# Editing a minibinder against an Adhaeribacter prolyl isomerase

The target was a peptidyl-prolyl cis-trans isomerase from Adhaeribacter.

Target sequence: MLPLKNNLFKVLFSLFLLFGFASCQEEYVDPFDPVKQAADDDALIQEYIARDATIKDYTKTASGLYYIKRQAGTDPQIQSGNTVKAHYIGRFLNGQKFDSSYDKNSPMLVTVDKTGVIKGWTEGLKMMQKGEKATLYIPSALAYGRIGSSNIPPNTVLVFDLEILSVTQ

Starting binder: NMKELYIKLNDGERLKAEVPKEIIDEIEEYAKIQDPKIAIDSYEREEDGTLRLEMSEEIAEKIIKGYGIEVEIIED

Predicted complex (target, then binder):
Amino acid sequence: MLPLKNNLFKVLFSLFLLFGFASCQEEYVDPFDPVKQAADDDALIQEYIARDATIKDYTKTASGLYYIKRQAGTDPQIQSGNTVKAHYIGRFLNGQKFDSSYDKNSPMLVTVDKTGVIKGWTEGLKMMQKGEKATLYIPSALAYGRIGSSNIPPNTVLVFDLEILSVTQ
Amino acid sequence: NMKELYIKLNDGERLKAEVPKEIIDEIEEYAKIQDPKIAIDSYEREEDGTLRLEMSEEIAEKIIKGYGIEVEIIED
Repeated sequence: MLPLKNNLFKVLFSLFLLFGFASCQEEYVDPFDPVKQAADDDALIQEYIARDATIKDYTKTASGLYYIKRQAGTDPQIQSGNTVKAHYIGRFLNGQKFDSSYDKNSPMLVTVDKTGVIKGWTEGLKMMQKGEKATLYIPSALAYGRIGSSNIPPNTVLVFDLEILSVTQ
Repeated sequence: NMKELYIKLNDGERLKAEVPKEIIDEIEEYAKIQDPKIAIDSYEREEDGTLRLEMSEEIAEKIIKGYGIEVEIIED
């Protein structure tokens, strides 16, 4: 239908006007500042972690992922190529749930480094063991980034509670 | 190092853009996420670095706006 096409066209013209006044834009300039976004995300995560009395200890990785062990697991530790069955709850920082495998009564199956999941999941799963429960605070660059999804805005930090049900080779 | 990006919308409309390879790489990584809510129907990365996508208008708008991409509508 043409109305949605017209809206897309208007967005394209707005971007063209912002970058110039000549007849042609030969030069691409990325409008996004990834360093600033990463810093803003990290500041938000630290603010929310500091306010959560249930968090006594956490790990912040070099990528900016925050990992909180909630319940210890056992061997094996999850590695690349393992197939993991997990339950999850995805929330925004304000606590609002956007997705849950429990609501669907359907654990997710992930083959690490094969199944396409957000980068924060891939890294976070490799820090976990069979039977473990953990909470991940995931900066937007390790989640859905500047694009977002149909129910997740651009540049949004996500919080996942994970429960590892099984790990197979 | 500019590469071509082609987007086919669900209504059949086709878009073309030229963007840096680094941006193509980021968009391809996004397309690999197997999440029904992303609504990317398919993607193909060609050997010359071209990326071809099929998606909803909603996701296409987010990509175009998020990266500041200038697109051209391809006429039949």

Every structure and effect described here was computed by a prediction model, not measured.

## Helix 2 and the interface rim

The first variant was L15N+E58D+I63F+E70K. Binder L15 had no steady contact, while E58, I63 and E70 lay against target S150, I147 and F16, respectively. The predicted interaction was essentially unaffected, and the starting design remained the running best. In a shifted pose, binder K70 paired with target E26 while binder K37 lost its salt bridge to target D99, perhaps an even trade.

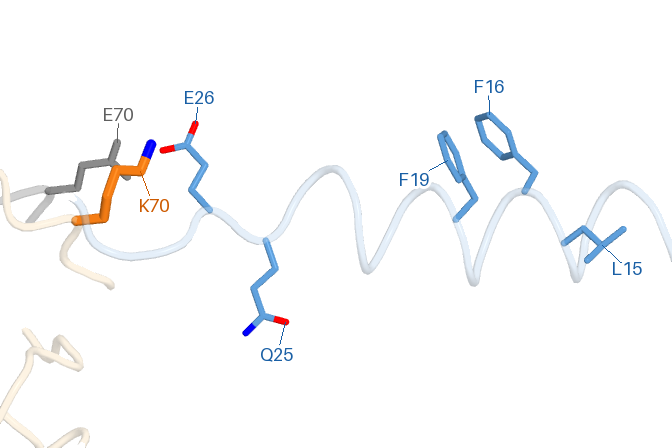
E70K near target F16 and E26, with the old side chain gray, the new one orange and target residues blue. These views use one predicted model apiece and draw its polar contacts as dashes; the text follows the consensus of the predictions, so the two can differ.

P20L+Y67F changed two neighbours of target Y28, the tyrosine also touching target R146 and I147. The complex was predicted to bind far less tightly than the running best. No reliable pose emerged, so contacts could not explain the loss.

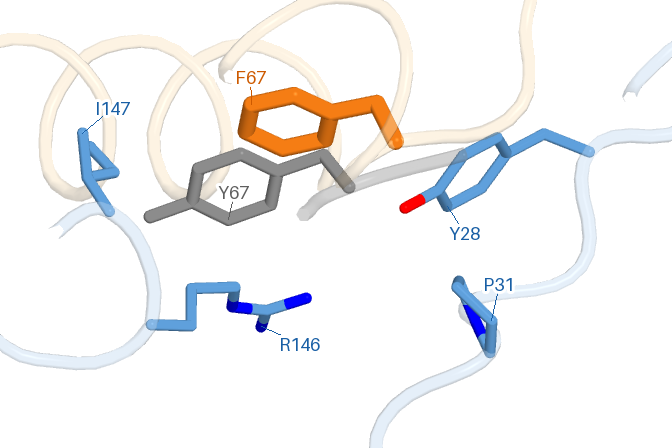
Y67F laid onto the earlier pose, near target Y28, R146 and I147.

## The central loop and its surroundings

In D35I+E70K, the loop aspartate had hydrogen-bonded to target Y144, and the glutamate had touched target F16. With these edits, predicted binding improved, giving a new running best. The pose shifted: binder I35 met target T115 and W121 and made a backbone hydrogen bond to target G116, while binder P36 reached target Y88. Binder K70 had no steady partner, so removing an acid from an aromatic neighbourhood seemed the likelier cause, though it was not isolated.

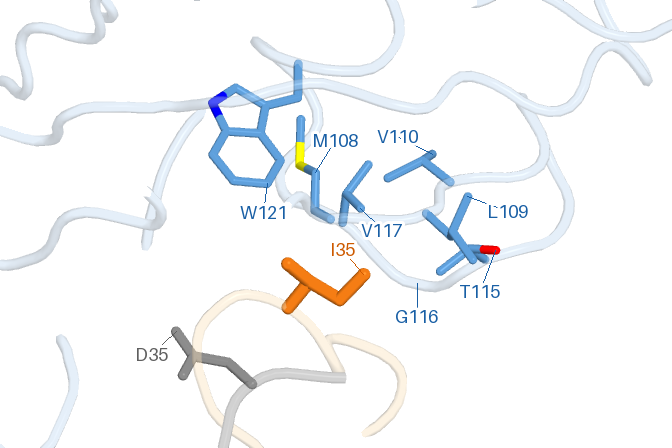
D35I among target T115, G116 and W121.

E57V+E72F replaced two glutamates that lacked steady contacts. When it came to this pair, modelled binding stayed about where it was. Neither hydrophobic replacement found a partner.

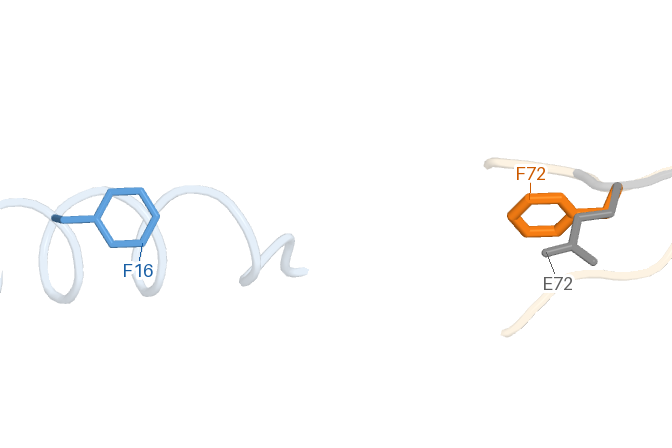
E72F and target F16.

In Q34L+I59V, the loop glutamine had a backbone bond to target G116, and the helix 2 isoleucine rested on target S149. The predictions suggested a far less potent binder than the running best. The backbone bond survived, but the valine only grazed target S149 and S150, casting suspicion on the shortened side chain.

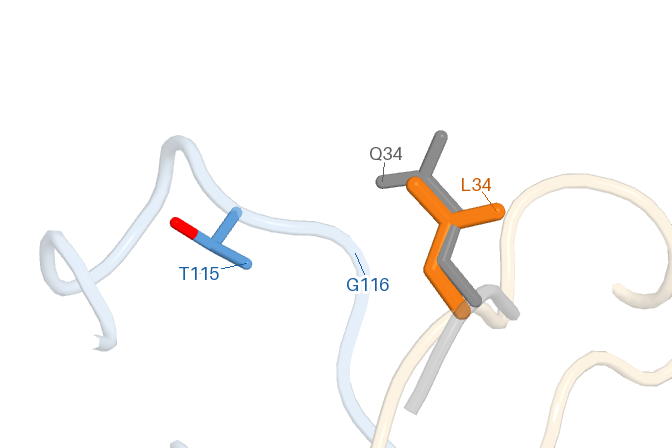
Q34L beside target T115 and G116.

## Helix 2 along the target's R146–S150 loop

K32S+I59L changed the same isoleucine on target S149, plus a helix 1 lysine that skimmed target G116. The predicted interaction suffered badly. The pose moved, and binder L59 only brushed target I147. Leucine matches isoleucine in size, so shape may have mattered here.

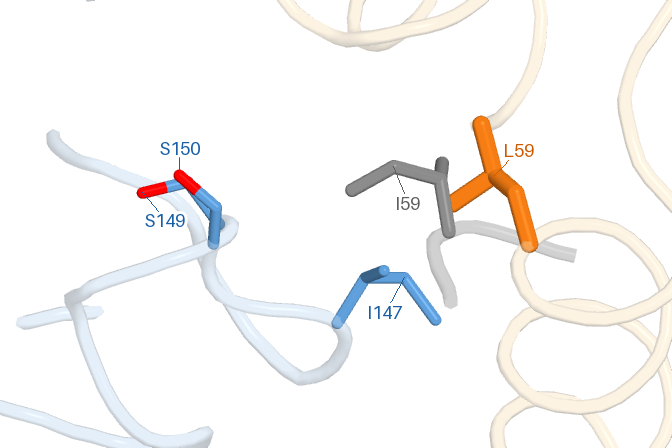
I59L near target I147, S149 and S150.

E18H+E58L altered a strand residue without steady contacts and a helix residue touching target S150. The complex was predicted to bind about as tightly as the running best. Leucine kept that contact, suggesting it needed no charge.

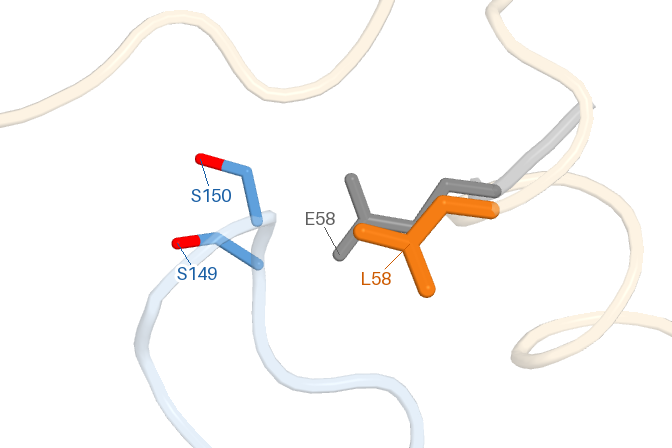
E58L beside target S149 and S150.

Both residues replaced in I63F+Y67T lay on target I147; the tyrosine also touched target R146 and bonded through its backbone to target Y28. With these edits, computed binding held roughly steady. Both replacements still reached target I147, and the backbone bond persisted. The tyrosine ring thus looked dispensable, making P20L the stronger suspect in the earlier loss.

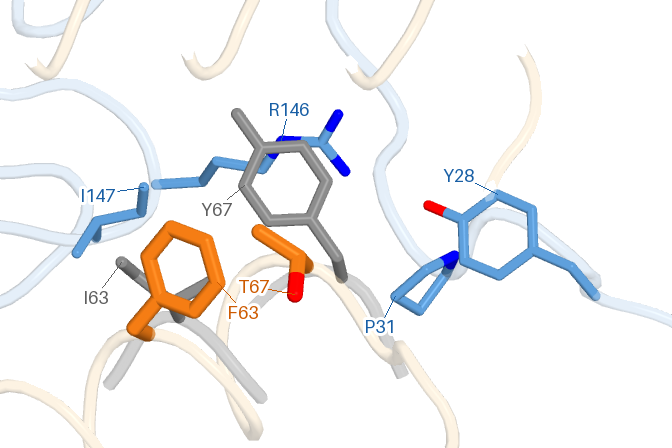
Y67T and I63F near target Y28, R146 and I147.

I35Y+I59Q replaced one isoleucine against target T115 and W121 and another against target S149. For this pair, predicted binding got worse. The tyrosine added contacts with target M108, V117 and I118, but the glutamine had no steady partner, and binder E58 and K62 lost contacts too. Loosening helix 2 probably outweighed any gain in the loop.

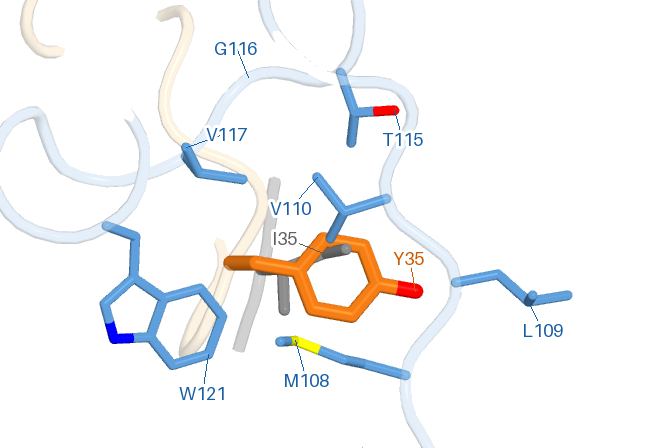
I35Y among target M108, T115, V117 and W121.

In E22K+G66A, the helix 1 glutamate had no steady contact, while the helix 2 glycine bonded through its backbone to target R146. The predictions suggested a more potent binder, and it became the running best. Binder A66 nestled against target R146 and I147, binder K62 reached target S149, and binder K22 stayed free. The added methyl plausibly filled a small gap and steadied the helix.

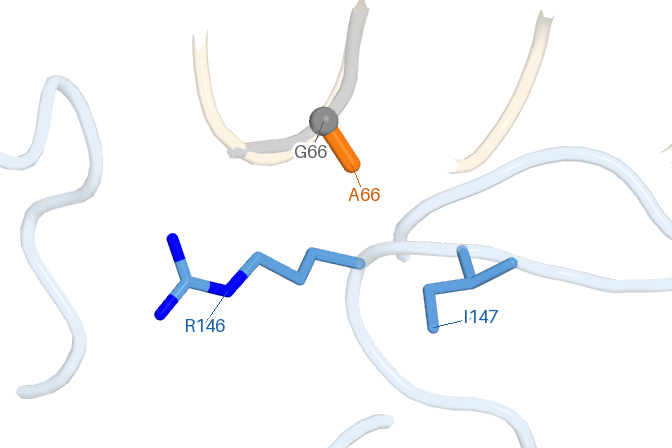
G66A beside target R146 and I147.

K62R+I63A changed two residues on target I147, the lysine also touching target S149. The modelled interaction was largely unaffected. Arginine hydrogen-bonded to the target backbone at I147, S149 and I152, but binder A66 lost target I147. The new bonds may have offset thinner packing.

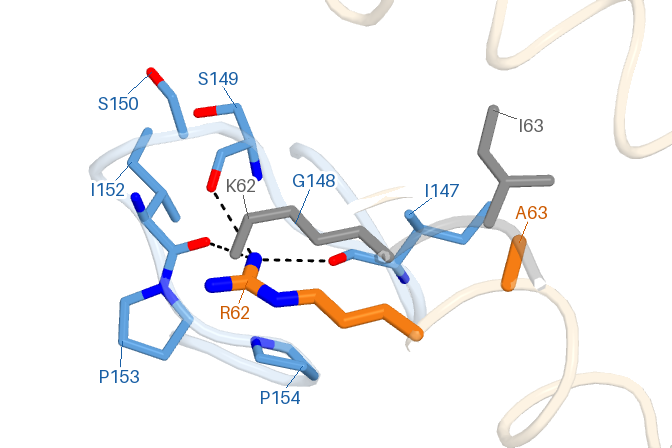
K62R and I63A near target I147, S149, I152 and P154.

## The aromatic pocket and flanking helices

I33E+P36S changed the central loop, where the isoleucine touched target V117, I118 and Y144, and the proline sat among target Y88, W121, Y144 and F160. The complex was predicted to bind far less tightly than the running best. The pose shifted, serine made no steady contact, and the backbone bonds to target G116 vanished. Polar side chains probably suited this hydrophobic surface poorly.

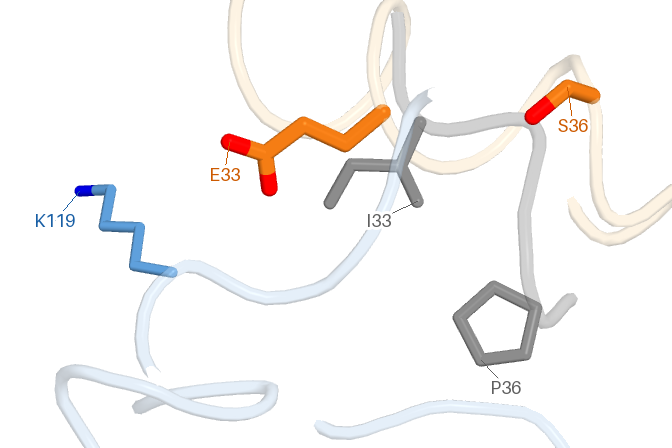
P36S and I33E near target K119, with the old binder laid onto the new pose.

In Y30R+K37Y+E58T+I59T, the old residues contacted target I147 and G148, Y144, S150, and S149, respectively. With these edits, predicted binding weakened sharply. Binder R30 kept its predecessor's contacts and binder Y37 reached target N151, but neither threonine engaged, and binder P36 lost target W121 and Y144. Either the helix or the pocket losses could have been responsible.

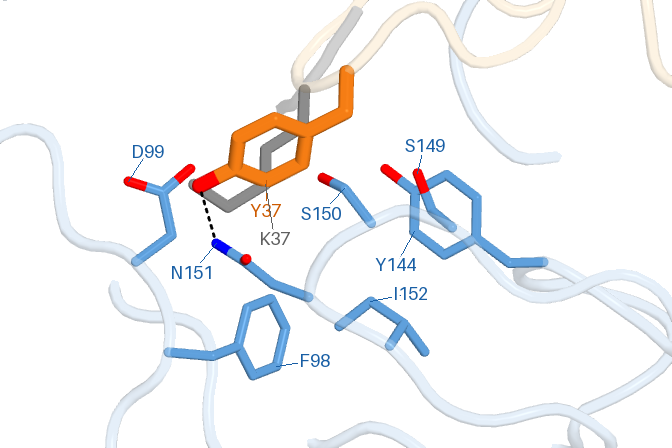
K37Y near target F98, Y144 and N151.

I35R+A39E replaced the isoleucine on target T115 and W121 and a loop alanine that grazed target S149. Here, computed binding stayed about where it was. Arginine lay along target M108 and T115, and glutamate hydrogen-bonded to target S150, possibly compensating for packing lost by binder I33 and P36.

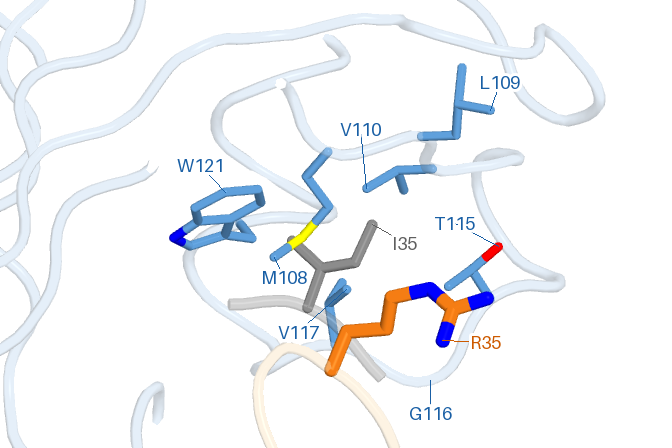
I35R near target M108, T115 and W121.

I23A+I35R paired the same loop edit with trimming a helix 1 residue that touched target Y28. The predictions suggested a binder about as potent as the running best. Alanine lost that contact, while arginine touched target M108 and V117, with backbone bonds to target G116 and I118. Its aliphatic stem may have stood in for isoleucine.

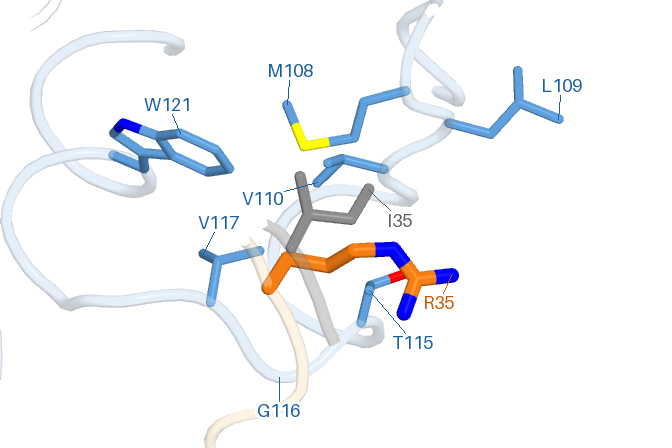
I35R near target M108, G116 and V117.

P36R+I59V replaced the proline in the aromatic pocket and the isoleucine on target S149. The predicted interaction suffered greatly. The binder moved, and neither new residue held a contact. Arginine was probably a poor match for the pocket, although I59V had already accompanied a large loss.

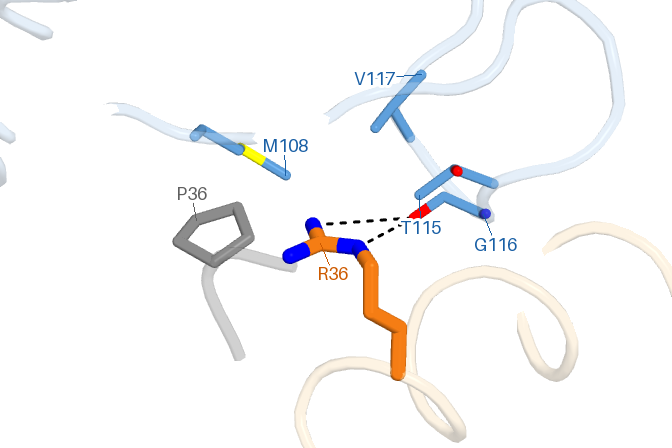
P36R near target M108, T115, G116 and V117, with the old binder laid onto the new pose.

I23L+A66G altered the contact with target Y28 and removed the methyl against target R146 and I147. The complex was predicted to bind less tightly than the running best. Leucine still touched target Y28, whereas glycine traded the packing for its former backbone bond, strengthening the case for alanine.

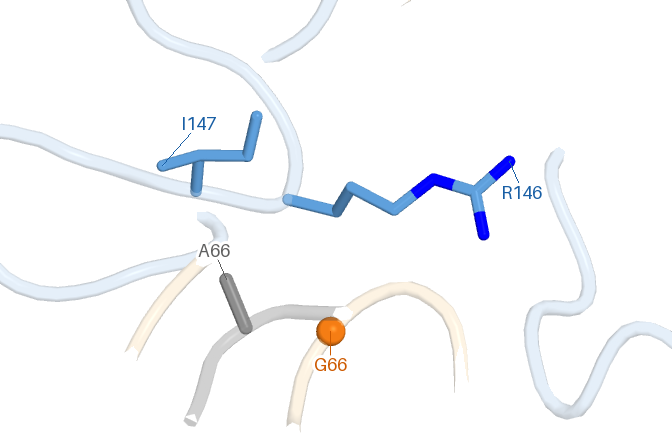
A66G beside target R146 and I147.

In I27L+Q34R+K37F+E54S, binder I27 and E54 had no steady contacts, while Q34 and K37 bonded through their backbones to target G116 and Y144, respectively. With these edits, predicted binding improved, and all four were kept. Both backbone bonds survived, and binder F37 settled among target F98, D99, Y144, N151 and I152. That ring seemed the likeliest contributor, though it was never tested alone.

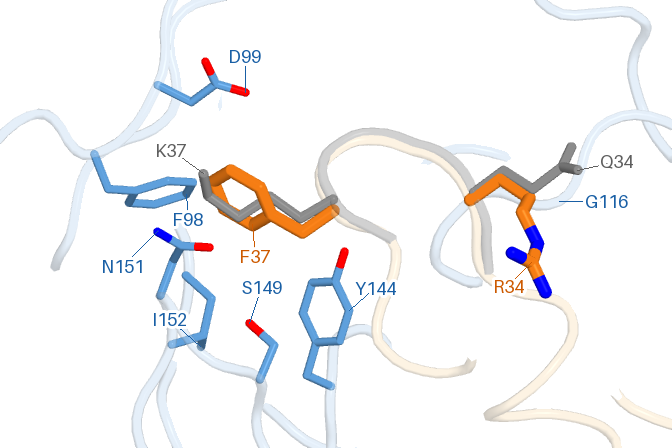
K37F and Q34R near target F98, D99, G116, Y144 and I152.

## The whole interface

That variant was the overall best, with far better predicted binding than the start. It carried E22K+I27L+Q34R+D35I+K37F+E54S+G66A+E70K.

Final binder: NMKELYIKLNDGERLKAEVPKKIIDELEEYAKIRIPFIAIDSYEREEDGTLRLSMSEEIAEKIIKAYGIKVEIIED

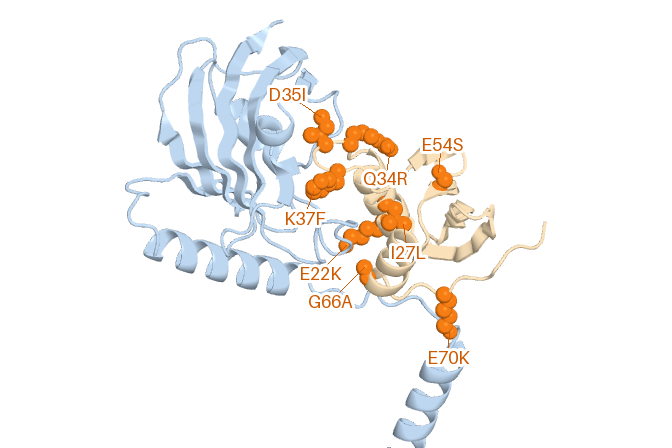
The final complex, with the target pale blue, the binder pale orange and side chains that differ from the start as orange spheres.

The predictions favored a hydrophobic binder loop that seated P36 among target Y88, W121, Y144 and F160, flanked by binder I33 and F37 and held by backbone bonds to target G116 and I118. Binder position 35 suited isoleucine and tolerated arginine. At binder position 37 the evidence supported only phenylalanine as a gain, since tyrosine appeared in a much weaker variant with several other edits.

Along the target's R146–S150 loop, the predictions favored alanine over glycine at binder position 66 and isoleucine at 59, while positions 58, 62, 63 and 67 were more forgiving. Every variant that replaced binder I59 fared worse, though each carried other edits. The changes to avoid were therefore replacing that isoleucine, putting polar residues at binder positions 33 and 36 and, less certainly, disturbing binder P20 against target Y28.